User: What chemical problem does this site on the DUF4262 domain-containing protein from Micrococcaceae pose for a minibinder?

Target sequence: MCTICAPDSPQAQLNRDISQDIKNDGCSVMLYQNPDETTRFGHTIGLSAKGHPELMIWEEDTTFVVKMLRNLAHGIVHHGQRFERDDITYWFGFALTFEEIVNVEEIAPIAMCRYGEGTRVLMVVPAEEQDGGYLELEDEDEPYDRRGR

Starting binder: PPSLLELARRIARVLRRSKLSSREKIKLFFKAVDRVRRAAGYGDDDDDDSPLYLSEDGSDVRYFSYGSIFDLLQ

The two are predicted to dock like this:
């Protein structure tokens, strides 16, 4: 259980900041960088309280990570959007897929600390639209996938 | 005049026809929509019913190295 900390500790301050972000914006976004590797990613915190897995993006461009995560989270929090593992969703006509993260305690320890052992995380993956069946219907221009939701 | 959302849909439609990867298309989408928003003076997320959240400033997400975050949680 990750709930016992001194009220002026860095962990307690982080938890308050996360809570404030969730109150103000509907979720918080955390960015990680491994100093010995160039790996960068970010994930949400707060979607678990809405009954939805947290979202994660593995990407060096942190502006993209923040903007994409905030936009998807906004759809979840304010518009009832729901995503599930292996779904294909069209966001403004861009295809996205979702992959379940198995090692949540390694990837998102703060989210697991906040929401417990059952915390789920989905990695958001822009899907390539290679060839064949184009489905460029007018409704694919919508910011939310109407076929799956 | 068209809404920012309508302009964003038009930008997305143009980008979807390009030969860029999906990831690059979405990156350019955010940049192009933000440029149009700033040039035209549109506001960010003027209402919660908007399906596009573009608000972004210097008040920011938290950056961590893995070493420091695990030490914090010990």
């Amino acid at each position: 259980m990750c709930t016992i900390c001194a009220p002026d500790s860095p962990q307690a301050q982080l938890n308050r900041d996360i809570s404030q972000d969730i109150k103000n914006d509907g979720c918080s976004v955390m960015l990680y960088q491994n100093p010995d590797e160039t790996t960068r990613f970010g994930h949400t915190i707060g979607l678990s309280a809405k009954g939805h897995p947290e979202l994660m993006i593995w990407e060096e461009d942190t502006t993209f990570v923040v903007k994409m995560l905030r936009n998807l989270a906004h759809g979840i929090v304010h518009h009832g959007q729901r995503f599930e593992r292996d779904d294909i969703t069209y966001w403004f006509g861009f295809a996205l897929t979702f992959e379940e993260i198995v090692n949540v305690e390694e990837i998102a320890p703060i989210a697991m600390c906040r929401y417990g052992e059952g915390t789920r995380v989905l990695m958001v993956v822009p899907a390539e639209e290679q060839d064949g069946g184009y489905l460029e219907l007018e409704d694919e221009d919508e910011p939310y996938d109407r076929r799956g939701r | 005049p068209p809404s920012l959302l309508e302009l964003a849909r038009r930008i997305a439609r143009v980008l979807r026809r390009s030969k860029l990867s999906s990831r690059e298309k979405i990156k350019l989408f955010f940049k192009a929509v933000d440029r149009v928003r700033r040039a035209a003076g549109y506001g960010d997320d003027d209402d919660d019913d908007s399906p596009l959240y573009l608000s972004e400033d210097g008040s920011d997400v938290r950056y961590f190295s893995y070493g420091s975050i695990f030490d914090l949680l010990q």

Advisor: The site mixes aromatic side chains, a strand with available backbone groups, and charges of both signs, so a binder must cover greasy surface while satisfying the polar groups beside it. The starting binder lays two helices against the target's W91, F92 and F94, runs a loop past its H74, H78 and H79, and pairs a strand with its L31 and Q33. All structures and binding effects here are model predictions, not experimental findings.

User: The binder's loop residue D48 rests on target H78, and its backbone hydrogen-bonds to H79. What does D48S do?

Advisor: Predicted binding is about the same. Serine gives up both contacts and makes a backbone hydrogen bond to target H74, which suggests that this loop has more than one way to meet the histidines. The starting binder remains the working design.

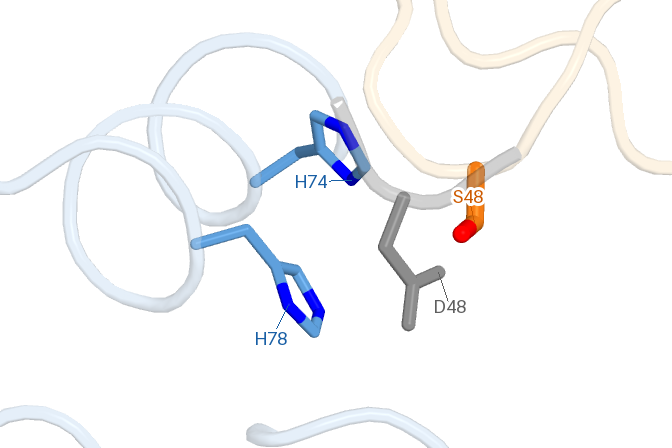
D48S near target H74 and H78, with the old side chain gray, the new one orange and target residues blue. Only one of the repeated predictions is pictured each time, with dashes for its possible hydrogen bonds; a bond that most other predictions lack is treated as absent in the text.

User: F29, in the binder's second helix, lies against target W91, F92 and F94. What about F29V?

Advisor: This design is predicted to bind far more weakly, and it has no reliable bound position from which to read new contacts. Valine is also hydrophobic, but probably too short to span three aromatic residues, and it is less suited to a helix. F29 stays.

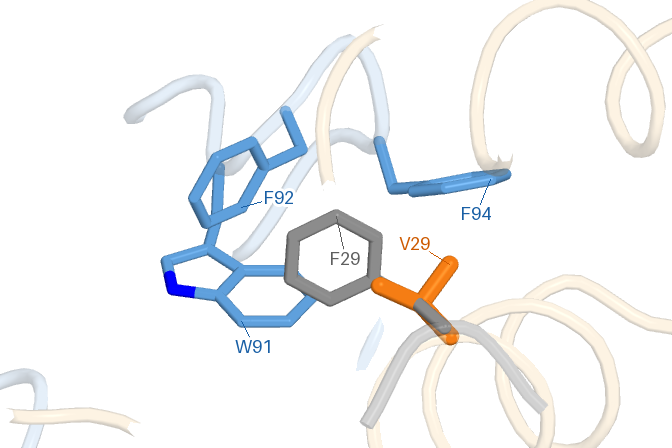
F29V with target W91, F92 and F94.

User: And D49E/P51E? In the binder's loop, D49 grazes target H79, while P51 sits against target Y144 and hydrogen-bonds to it through the backbone.

Advisor: The modelled interaction is essentially unchanged. E49 finds no lasting partner, E51 only brushes target W91 and F92, and binder S50 loses its bond to target H74. The Y144 contact appears dispensable. Neither change is kept.

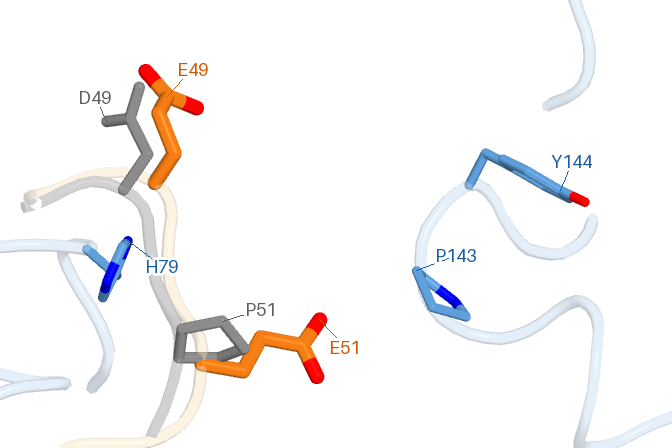
D49E/P51E with target H79, P143 and Y144.

User: What happens with D60N/Y66P? These flank the binder's strand, where D60 has no consistent contact and Y66 leans on target Y32 and F41.

Advisor: Predicted binding is stronger, and this becomes the working design. N60 settles against target D21 and D25, hydrogen-bonds to R70 and the backbone of C27, and pairs backbone to backbone with V29. Binder R62 also pairs with target V29, while P66 lies on target Q33, N34 and P35.

Removing a negative charge plausibly lets position 60 approach the two aspartates and extend the strand pairing, and proline may steady the loop beyond. The changes arrive together, so neither can take the credit alone.

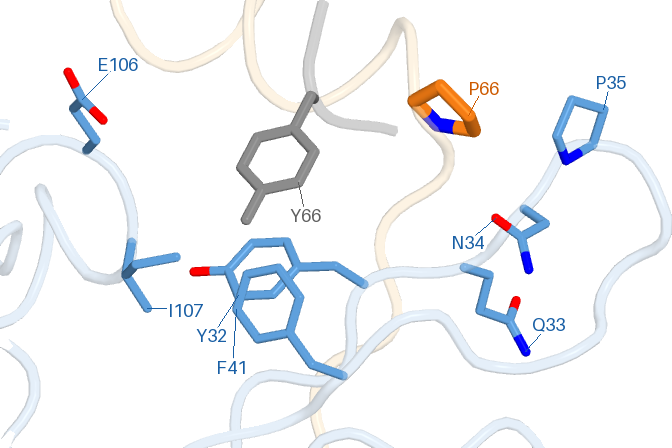
Y66P with target Y32, Q33, N34, P35 and F41.

User: How does D57E/F64P fare? The backbone of binder D57 hydrogen-bonds to target R70. The binder's strand residue F64 touches target L14, M30 and Y32 and pairs with the backbone of L31 and Q33.

Advisor: There is no clear change in predicted binding, so the pair is left behind. E57 loses its contact. P64 keeps the three packing partners and adds target I110, but the backbone pairing at this position disappears, consistent with proline lacking an amide hydrogen. The contacts do not explain why that loss is tolerated.

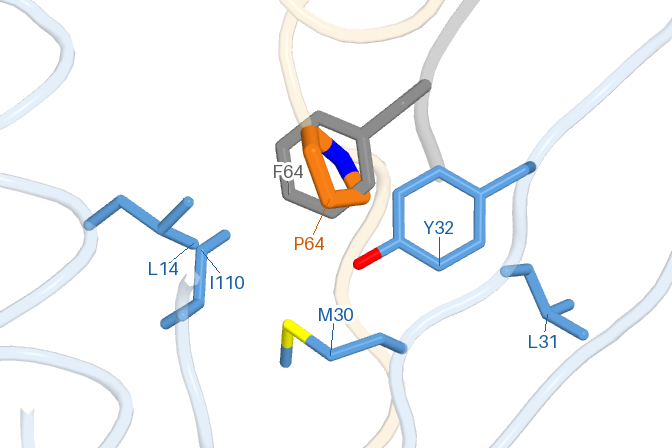
F64P with target L14, M30, Y32 and I110.

User: Consider R62F/L73M. The binder's strand residue R62 lies along target D17 and M30, forms a salt bridge with D21, and pairs with the backbone of V29 and L31. Near the binder's end, L73 touches target P109.

Advisor: The modelled interaction gets much weaker, and the binder shifts on the target. F62 holds no stable contact, M73 just skims target Q33, and binder L52 comes away from target W91 and F92. A phenyl ring cannot complement the aspartates as arginine does, which may unseat the strand, although L73M could contribute too. Both changes are dropped.

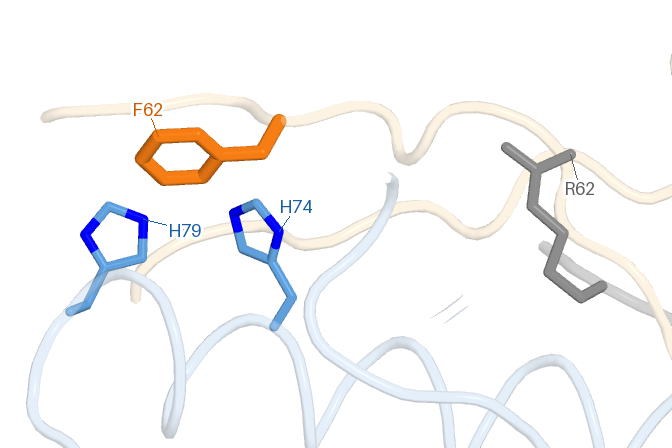
R62F near target H74 and H79, with the old binder laid onto the new pose.

User: A12, in the binder's first helix, fits against target F92 and F94. What does A12M give?

Advisor: The design is predicted to bind more weakly. Methionine touches the same two rings, but binder L15 and R16 lose target F94, and R16 also loses G93. The longer side chain seems to prop the helix away from a surface it already fits closely. Alanine is retained.

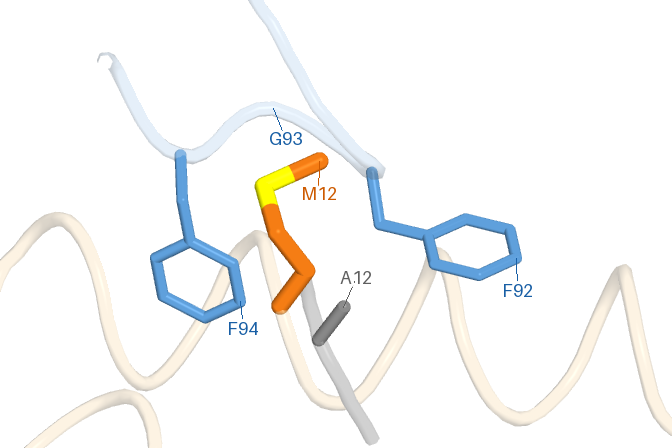
A12M with target F92, G93 and F94.

User: What about I26L/L72I? I26, in the binder's second helix, contacts target F64, M68, F94 and P126. L72, in its third helix, touches target P10 and L14, with a backbone hydrogen bond to Q11.

Advisor: This design is predicted to bind more tightly, and both changes enter the working design. L26 trades target M68 for W91. I72 packs against target P10, Q11 and L14 without the hydrogen bond, and binder I69 regains a contact with target I110. Each change only moves a branch in the side chain, so a better fit of shapes is a likely reason, though this design cannot show which position matters.

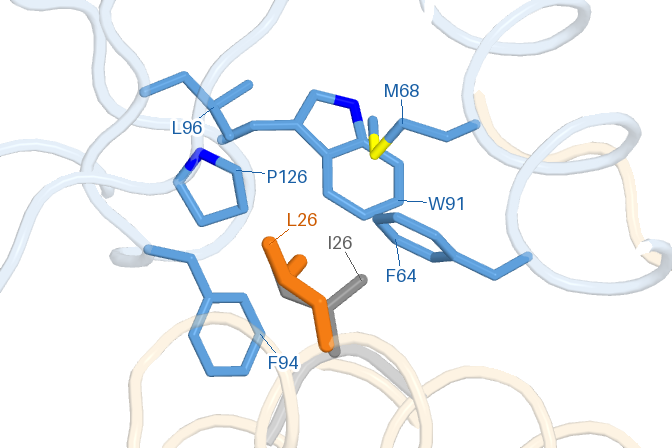
I26L with target F64, M68, W91, F94 and P126.

User: Binder D49 still only brushes target H79. What does D49E do by itself?

Advisor: Predicted binding holds level. Glutamate makes the same glancing contact, so the extra length apparently reaches nothing useful. D49 stays.

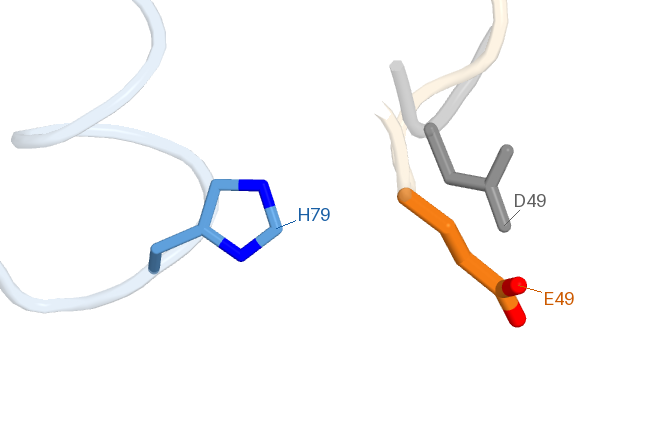
D49E beside target H79.

User: The binder's loop residue E56 makes faint contact with target K67. How about E56D?

Advisor: The modelled interaction stays about as strong, and the change is not adopted. D56 does form a salt bridge with target K67. Such pairs often add little at a protein surface, probably because both charges are already well served by water.

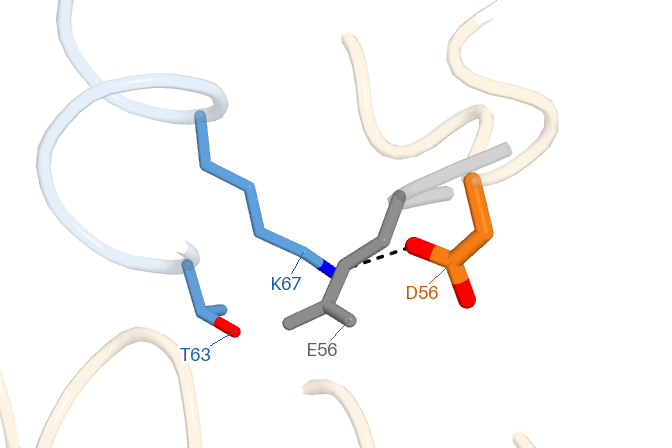
E56D with target T63 and K67.

User: And L26I/E56D, with binder L26 starting against target F64, W91, F94 and P126, and E56 just reaching target K67?

Advisor: Predicted binding is comparable, and the working design keeps L26 and E56. I26 swaps target W91 back for M68, D56 again pairs with target K67, and binder K27 switches its salt bridge from target E59 to D61. Since E56D alone makes little difference, position 26 seems to accept either isomer. That hints that L72I matters to the earlier gain, but it is never tested alone.

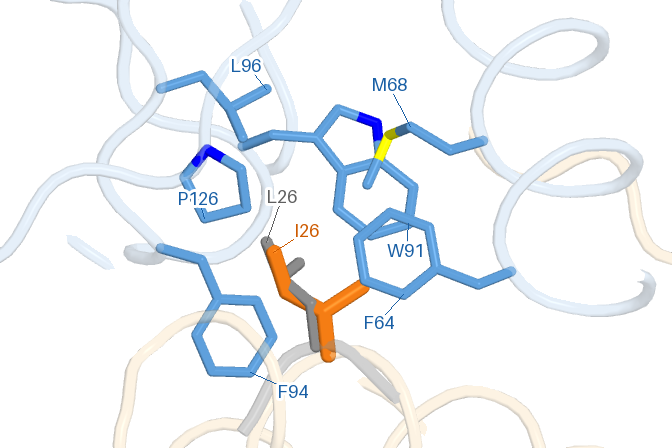
L26I with target F64, M68, W91, F94 and P126.

User: G58, in the binder's loop, scarcely meets target R70. What comes of G58Y?

Advisor: The modelled interaction gets stronger, and Y58 joins the working design. Tyrosine lies against target V66 and R70 and hydrogen-bonds to K67. Nearby, binder N60 gains a backbone hydrogen bond to target S28, and R62 a salt bridge with target D17. The ring probably covers helix surface that glycine leaves bare, while the hydroxyl suits the charged surroundings. As a lone change, it accounts for the gain.

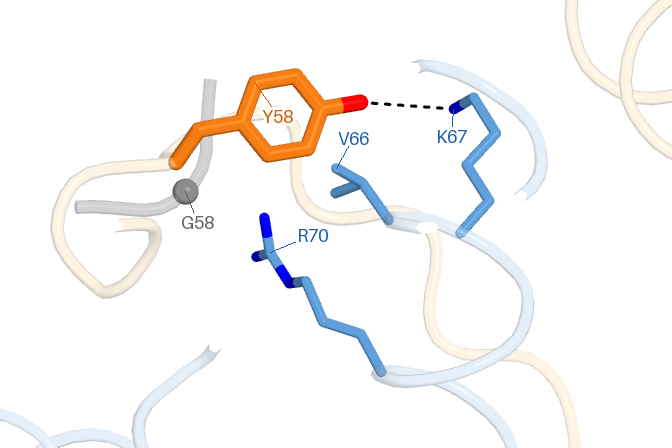
G58Y with target V66, K67 and R70.

User: What of D46R/D48P in the binder's loop? D46 has no regular partner, and D48 touches target H78 with a backbone hydrogen bond to H79.

Advisor: Predicted binding hardly moves, so neither is carried forward. R46 forms a salt bridge with target D25 but also approaches the positive R70. P48 keeps only the H78 contact, and binder Y58 loses target K67 and R70. The gains and losses may cancel.

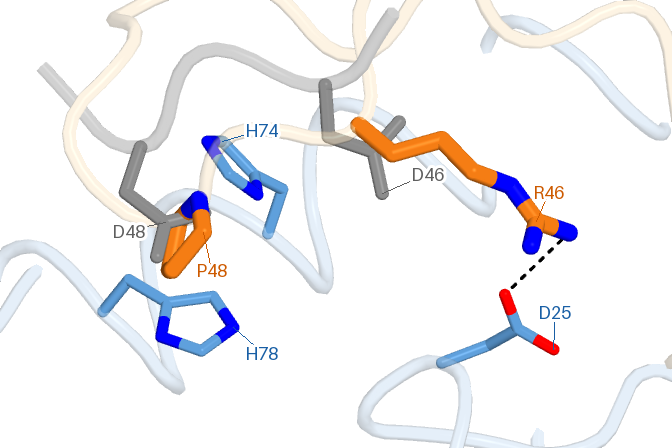
D46R/D48P with target D25, H74 and H78.

User: How does S22T/D48P compare? S22, in the binder's second helix, touches target P126 and hydrogen-bonds to E128 and the backbone of A127. D48 has its contacts with target H78 and H79.

Advisor: The modelled interaction is much the same. T22 preserves serine's contacts except the side-chain hydrogen bond to target E128, and here P48 keeps the bond to H79 but leaves H78. Threonine's hydroxyl likely does most of serine's job. The working design stands.

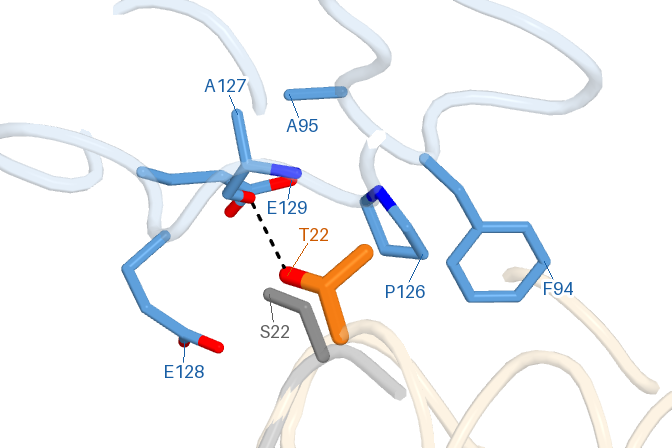
S22T with target P126, A127 and E128.

User: Neither D46 nor L54 in the binder's loop touches the target consistently. What does D46R/L54D do?

Advisor: Predicted binding is neither stronger nor weaker. R46 pairs with target D25 and D54 with target K67, while binder Y58 loses its hydrogen bond to that lysine and L52 leaves target W91. The new salt bridges may merely replace existing interactions, and the changes are set aside.

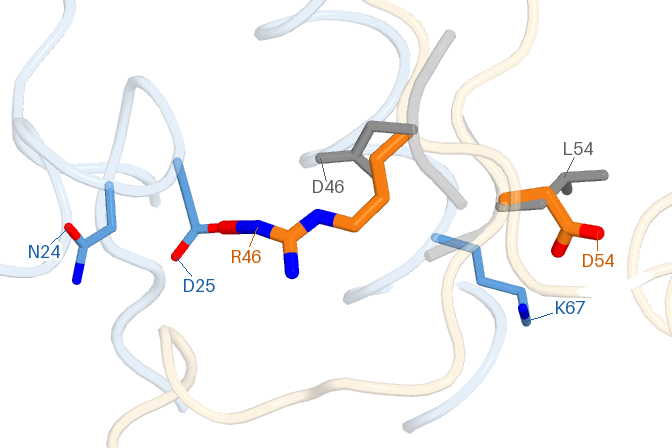
D46R/L54D with target N24, D25 and K67.

User: In the binder's first helix, R9 rests on target F92 and R17 has no steady partner. What about R9E/R17V?

Advisor: Predicted binding stays similar, and the pair is not kept. E9 still lies on target F92, and V17 remains out of contact. The packing at position 9 survives charge reversal, so it probably relies on the side chain's carbon stem.

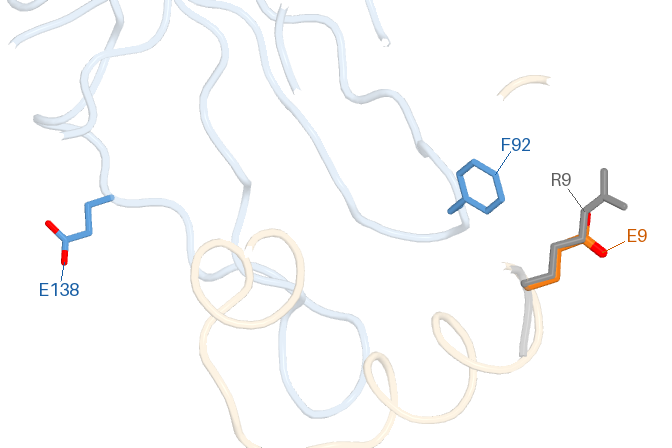
R9E with target F92 and E138.

User: Which design is best overall?

Advisor: The working design carrying I26L/G58Y/D60N/Y66P/L72I. It is predicted to bind far more tightly than the starting binder, with a confidently modelled interface.

Final binder: PPSLLELARRIARVLRRSKLSSREKLKLFFKAVDRVRRAAGYGDDDDDDSPLYLSEDYSNVRYFSPGSIFDILQ

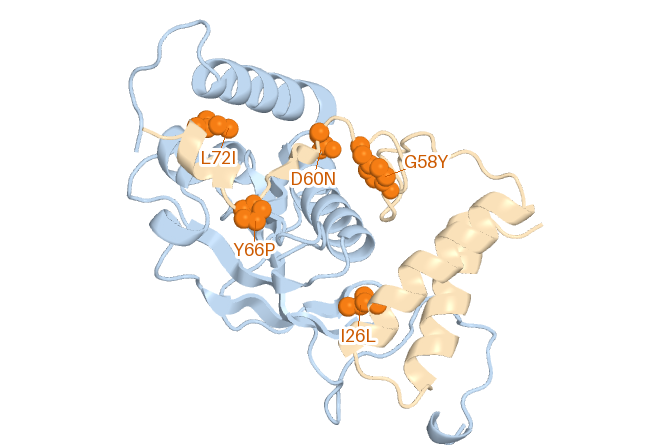
The final complex, with the target pale blue, the binder pale orange and side chains that differ from the start as orange spheres.

User: So what does this target want from a binder?

Advisor: The predictions favor close hydrophobic packing on the target's W91, F92 and F94. On the binder, that means a large aromatic at 29, a small residue at 12, and leucine or isoleucine at 26. They also favor a strand paired with target V29 through Q33, with binder R62 facing the target's D17 and D21. Tyrosine at binder position 58 suits the target helix around V66 and R70. Neutral N60, P66 and I72 belong to the favored binder too, though each is supported only as part of a pair.

The predictions argue against shrinking binder F29, crowding position 12, and probably replacing R62 with a hydrophobic ring. Extra peripheral salt bridges and changes to the binder's loop near the target histidines bring no clear predicted benefit.